User: A phenylalanine on a helix of the target, beside a β-strand, marks this site on the DUF421 domain-containing protein from a Clostridiaceae bacterium. How does the starting minibinder meet it?

Target: MNLERDVDRWVLQELVTYYFGLGSENMEFNVSTDHCGNLTIHASGKIPFIDELPLDELRRSLNNGRAAEVELYYGQLAEVQQGEVNLQLLGDLIDWGKVTIANDVLYISVFRNNNL

Starting binder: NPPAYPMTKLDEIVEDEDTGILYAKIRVRVENLDDGTVDYYDALLEVEKVDGKYRVNLSAFDLLDPIQ

Model: Every structure and outcome here is computed, and none rests on a binding measurement. That phenylalanine, target F20, is surrounded by binder L10, A24, V47 and V56. The binder's second strand pairs backbone to backbone with target F29, V31 and T33, while binder F61 rests against the helix.

User: What does the binder change L58F do?

Model: L58, in a loop, lies against target Q13 and A78. Predicted binding is about the same, so the starting design remains the parent, the one on which variants are built. The phenylalanine only grazes target Q82, and binder F61 loses target V16. The larger ring seems to find nothing useful to fill.

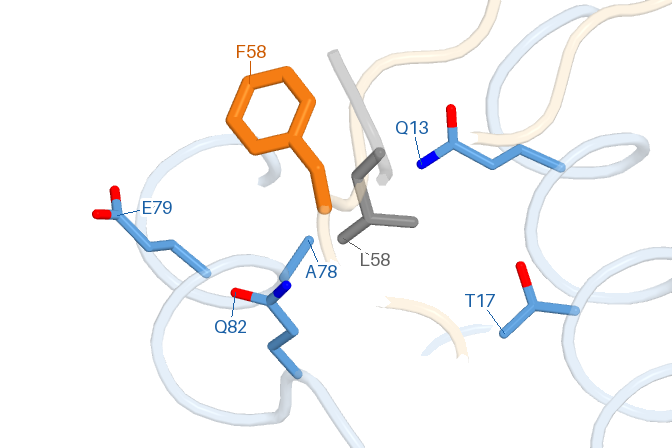
L58F near target Q13, A78 and Q82, with the old side chain gray, the new one orange and target residues blue. Throughout, dashed lines are the polar contacts of just the one model drawn; only those that persist from model to model count as bonds in the text.

User: And V30S?

Model: V30, on the second strand, touches target V31. This variant is a poorer predicted binder. Serine leaves V31 and hydrogen-bonds to target N2, which probably does not repay the nonpolar packing lost between the paired strands.

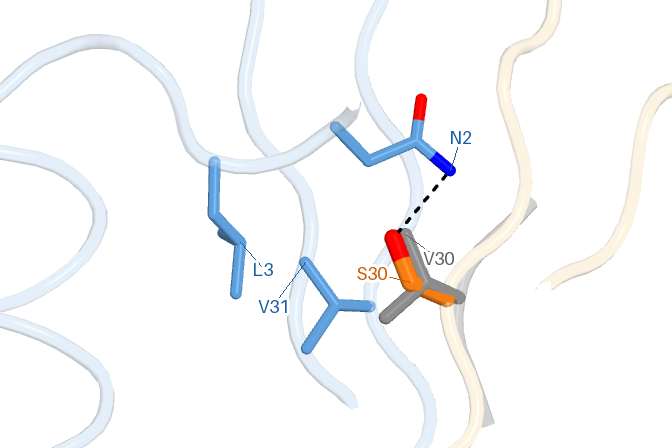
V30S beside target N2, L3 and V31.

User: What about M7P?

Model: Loop residue M7 contacts target E28. The calculation has no clear preference, and the parent stays. Proline keeps E28 and adds target N26, so methionine's long side chain appears dispensable.

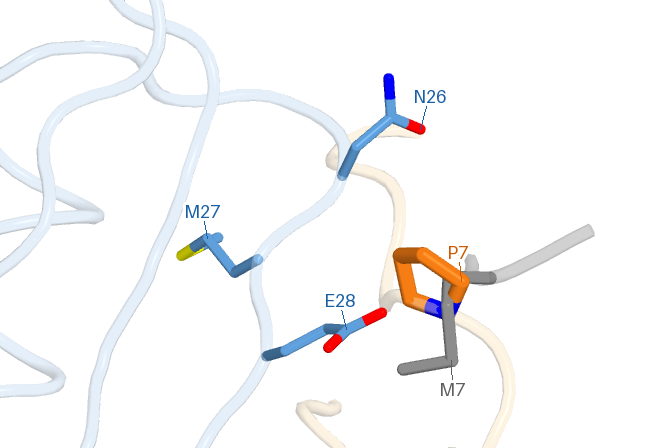
M7P with target N26, M27 and E28.

User: How do V56P and L58R fare together?

Model: V56, on the fourth strand, covers target T17 and F20, and its backbone hydrogen-bonds to target Q82. L58 meets target Q13 and A78. The pair is favored by the calculation and gives the new parent. Proline keeps the packing but loses the hydrogen bond. Arginine forms a salt bridge with target E14 and a hydrogen bond to the backbone of target E84. A long, positively charged side chain plausibly suits these polar partners, though neither change is tested alone.

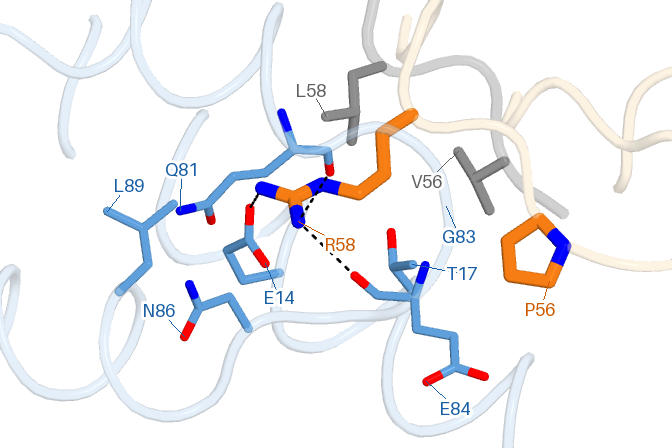
L58R and V56P among target E14, T17 and E84.

User: What happens with R55F and L63A?

Model: R55, on the fourth strand, brushes target F20, and L63, on the fifth, sits against target L3 and L12. Predicted binding is weaker. The phenylalanine reaches target G21, G83 and V85, but alanine makes no lasting contact, and binder F61 loses target L12. Lost hydrophobic packing may outweigh the gains, although either change could be responsible.

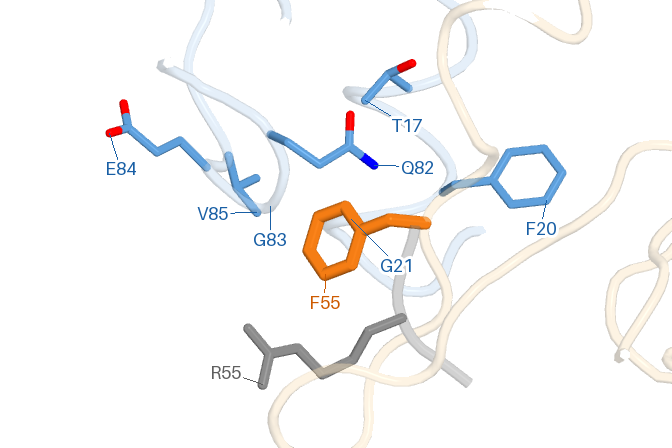
R55F near target F20, G21, G83 and V85.

User: And F61M?

Model: F61, on the fifth strand, lies across target L12, Q13 and V16. Predicted binding is essentially unchanged, and the parent keeps phenylalanine. Methionine touches the same residues and adds a hydrogen bond from its backbone to Q13. In this parent, a flexible nonpolar chain seems able to replace the ring.

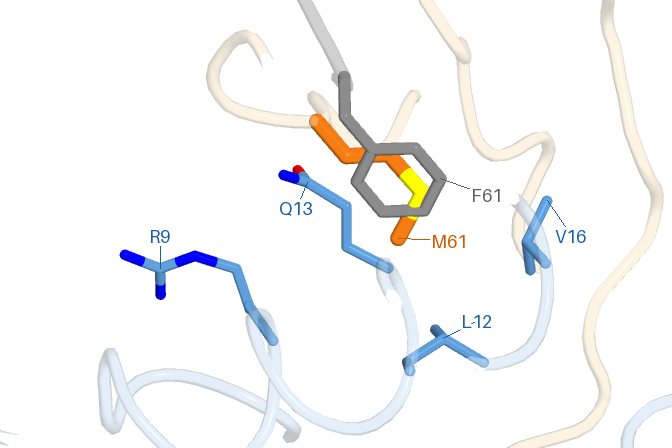
F61M against target L12, Q13 and V16.

User: What comes of M7F with P56T?

Model: M7 touches target E28, and P56 rests on target T17 and F20. The variant is about level with the parent and is not adopted. Phenylalanine retains E28, while threonine only skims target T17, F20 and G83. Binder R58 now touches T17, perhaps offsetting the looser fit.

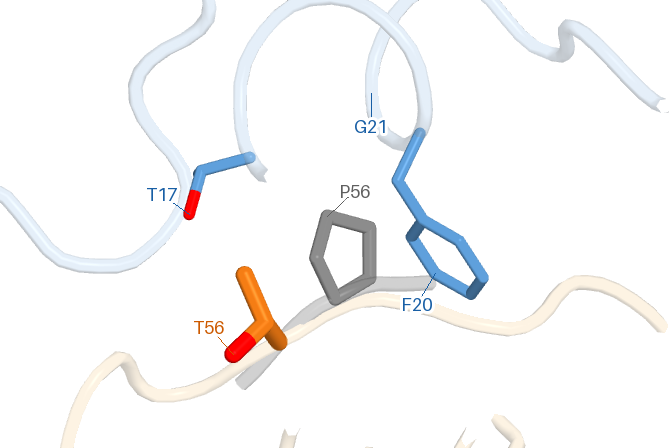
P56T beside target T17, F20 and G21.

User: How about Y5H and N32P?

Model: Loop residue Y5 lightly touches target N30, and N32, on the second strand, contacts target M1. The calculation disfavors the pair. Histidine has no stable partner, proline shifts to target N2, and binder L33 loses its packing against target S32 and T33. Proline may distort the end of the paired strand, but its effect is not isolated.

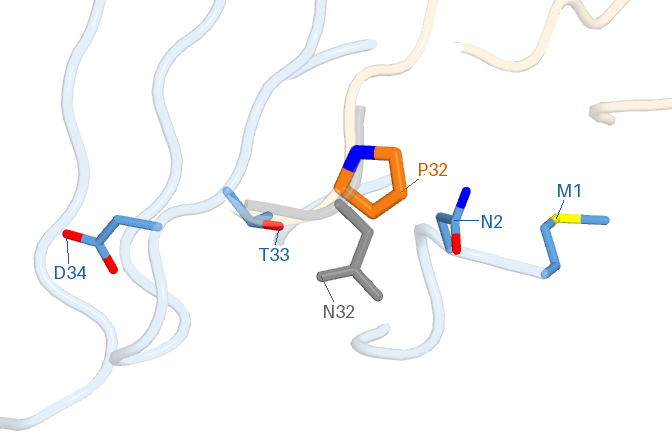
N32P with target M1, N2 and T33.

User: What do A4P and L63I do?

Model: A4, in a loop, has no regular contact with the target, while L63 meets target L3 and L12. Predicted binding holds about steady, and the parent stays. Proline makes no lasting contact either, and isoleucine keeps only L3. A similarly sized aliphatic side chain apparently serves at 63.

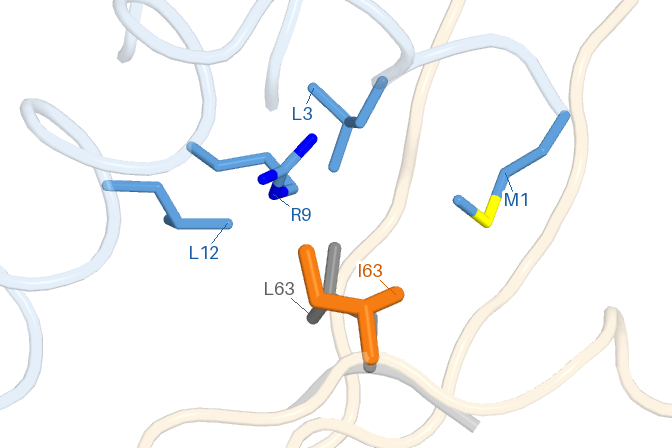
L63I near target L3 and L12.

User: And D11P?

Model: D11 is a loop residue with no persistent target contact. This variant is a far better predicted binder and becomes the parent. Proline settles against target F20 and M27. Nearby, the backbone of binder T8 hydrogen-bonds to those of target N26 and M27, and that of binder K9 to N26, although binder R58 loses its bond to target E84. Proline probably helps twice, offering a nonpolar ring to a hydrophobic patch and restraining the loop in a shape that extends the backbone pairing.

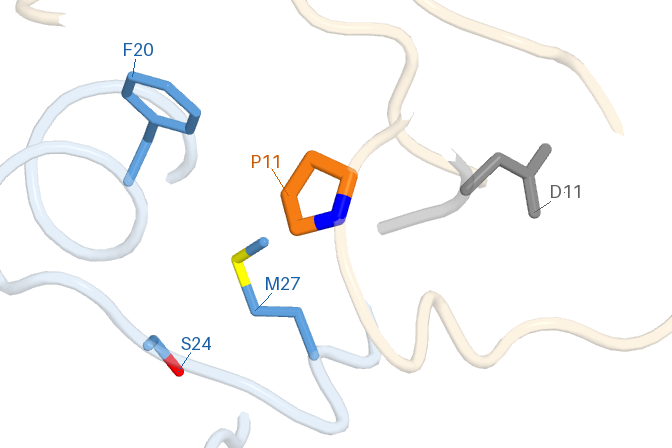
D11P beside target F20, S24 and M27.

User: What about R27H with D34P?

Model: R27, on the second strand, grazes target F29. Binder D34, in a loop, lies against the like-charged target D34 and hydrogen-bonds to target H35. Predicted binding weakens. Histidine still grazes F29, and proline touches both of aspartate's neighbors, without the repulsion or the hydrogen bonds. Losing those bonds or stiffening this loop may be the cost, though R27H could contribute.

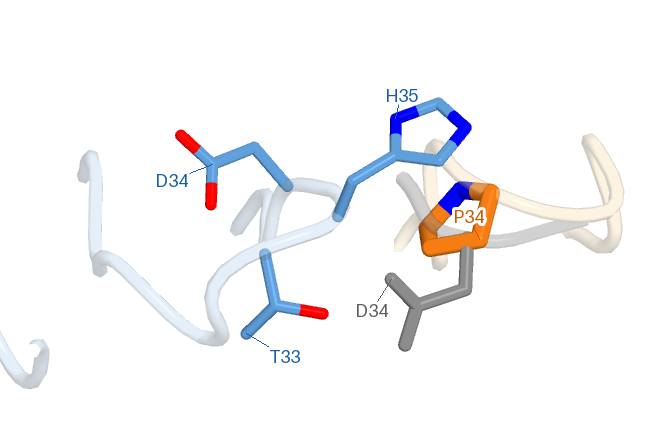
Binder D34P next to target T33, D34 and H35.

User: How does F61M fare in the present parent?

Model: F61 now touches target R9 as well as L12, Q13 and V16. Here the change is disfavored by the calculation. Methionine makes the same contacts as it did earlier, which do not include R9. The ring may be better seated in this parent, so a once neutral swap now has something to lose.

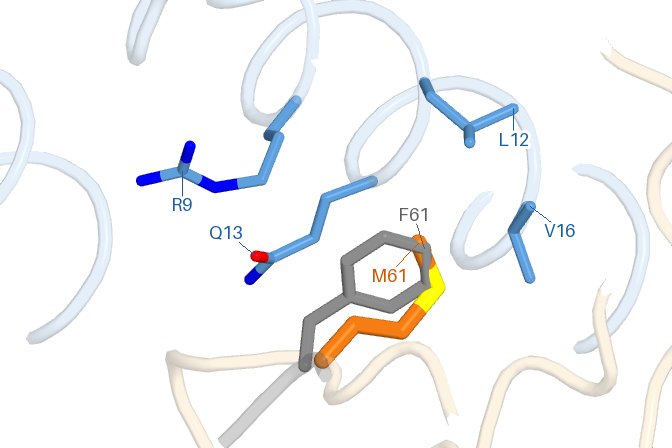
F61M with target R9, L12, Q13 and V16.

User: And P56V with R58L, restoring the starting residues?

Model: P56 sits on target T17 and F20, and R58 forms the salt bridge with target E14. The result is a poorer predicted binder. Valine keeps the packing and regains its backbone bond to target Q82, but leucine only brushes target Q13 and Q82. The missing salt bridge is the likeliest cause, though the positions again change together.

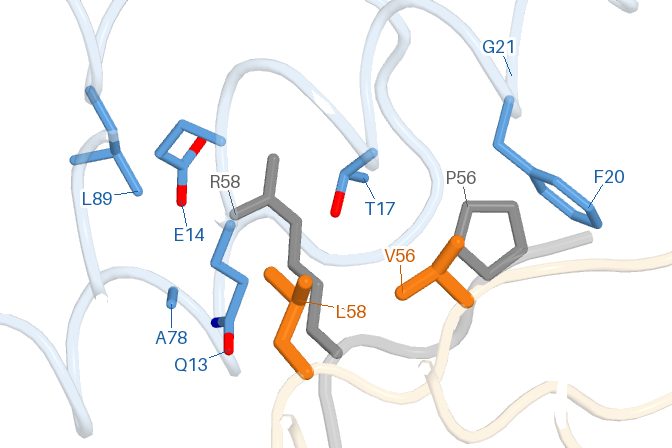
R58L and P56V among target Q13, E14, T17 and F20.

User: What happens with Y54H and L63Y?

Model: Y54, on the fourth strand, leans on target F20, and L63 on target L3. Predicted binding is weaker than the parent's. Histidine still reaches F20, but the new tyrosine finds no steady partner. It may fit poorly where leucine sat, or histidine may be too polar a cover for F20.

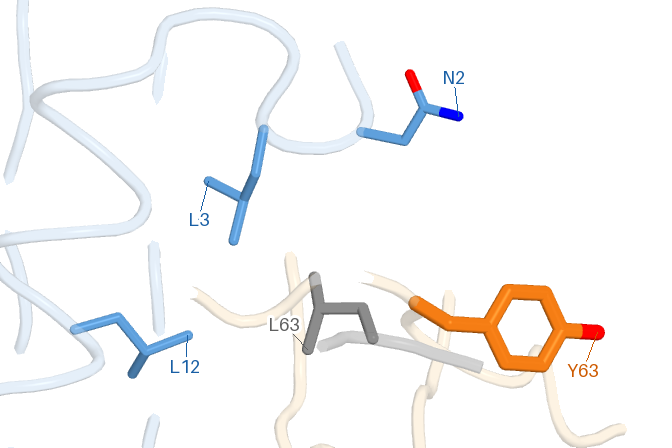
L63Y near target N2, L3 and L12.

User: How about K9I and R29Y?

Model: Both old residues pair through the backbone, K9 with target N26 and R29 with target F29 and V31. R29 also touches target N30. This variant is disfavored by the calculation. The new residues keep all those contacts, and only binder V30's contact with target L3 disappears. The contacts offer no clear explanation.

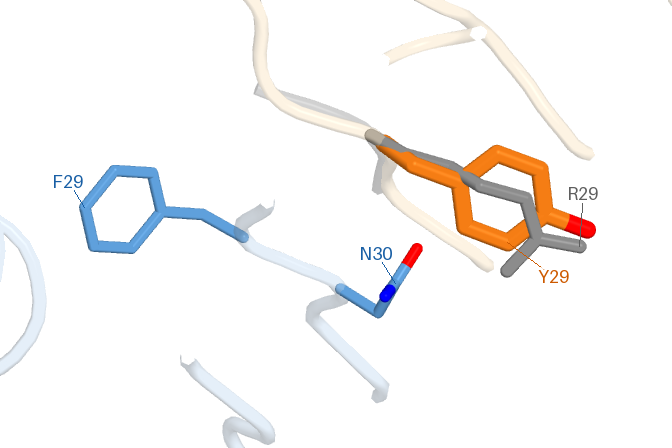
R29Y alongside target F29 and N30.

User: What do E31D and L45V do?

Model: E31, on the second strand, pairs with the backbone of target V31 and T33. L45, on the third, presses against target F20. Predicted binding is far weaker. Aspartate keeps the pairing and adds contacts with target N30 and S32, but valine leaves F20 and scarcely reaches target V16. Binder D34 also loses its bond to the backbone of target H35. Shortening leucine may open a gap in the hydrophobic interface, though the two effects cannot be separated.

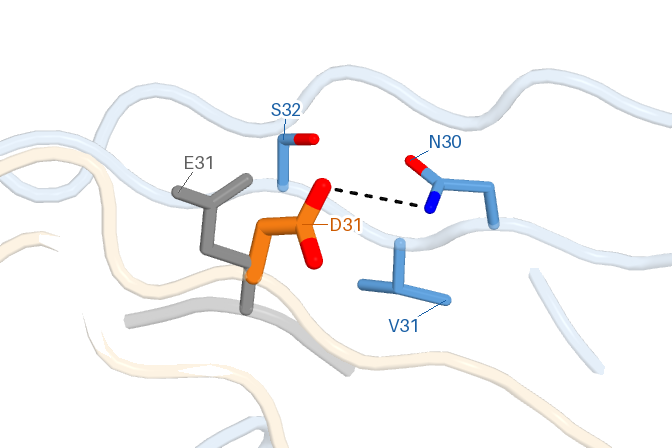
E31D with target N30, V31 and S32.

User: And L10K with D34S?

Model: In this parent, loop residue L10 touches target E25. Binder D34 sits close to target D34 and hydrogen-bonds to target H35. Predicted binding is stronger, and the variant becomes the parent. Lysine only brushes E25, serine rests against H35 without the hydrogen bonds, and binder I13 gains contact with target F20. Relief of charge repulsion may help, as may placing lysine near a glutamate. The D34P variant also removes the charge yet is disfavored, so the replacement residue or the accompanying change seems to matter.

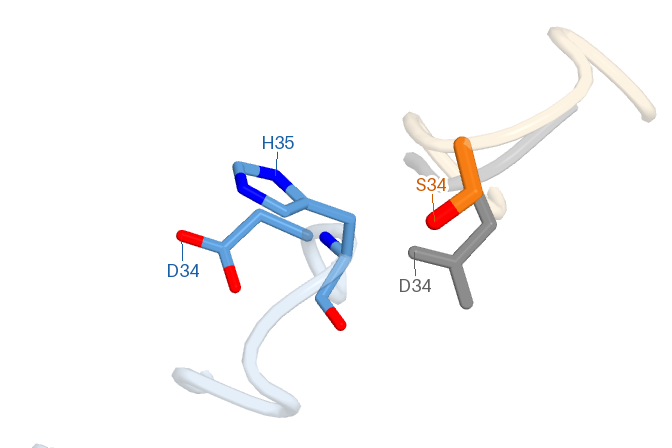
Binder D34S next to target D34 and H35.

User: Which design is best overall?

Model: It is this parent, carrying L10K, D11P, D34S, V56P and L58R. It is a far better predicted binder than the starting design, and its interface is modelled with confidence.

Final binder: NPPAYPMTKKPEIVEDEDTGILYAKIRVRVENLSDGTVDYYDALLEVEKVDGKYRPNRSAFDLLDPIQ

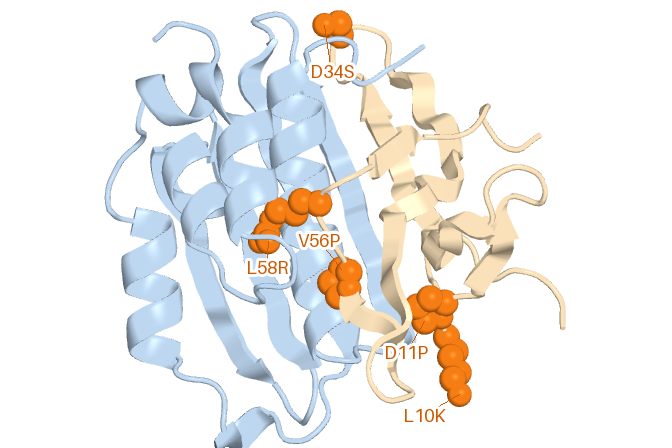
The final complex, with the target pale blue, the binder pale orange and side chains that differ from the start as orange spheres.

User: What does this target want from a binder?

Model: The predictions favor backbone pairing along target N26 to T33, supplied by binder positions 8, 9, 29, 31 and 33. They also favor nonpolar cover around target F20, from binder P11, I13, A24, I26, L45, V47, Y54 and P56. Proline at 11 is the clearest single gain.

Further along, the preferred binder has valine at 30 against target V31, phenylalanine at 61 on the helix, and leucine or isoleucine at 63 against target L3. At the acidic edges, it has arginine at 58 for target E14 and a neutral serine beside target D34, though both preferences come from paired changes.

The calculation argues against serine at binder position 30 and, once P11 is present, methionine at 61. With less certainty, since they come in pairs, the changes to avoid include proline at 32 or 34, alanine or tyrosine at 63, and shorter side chains at 31 and 45.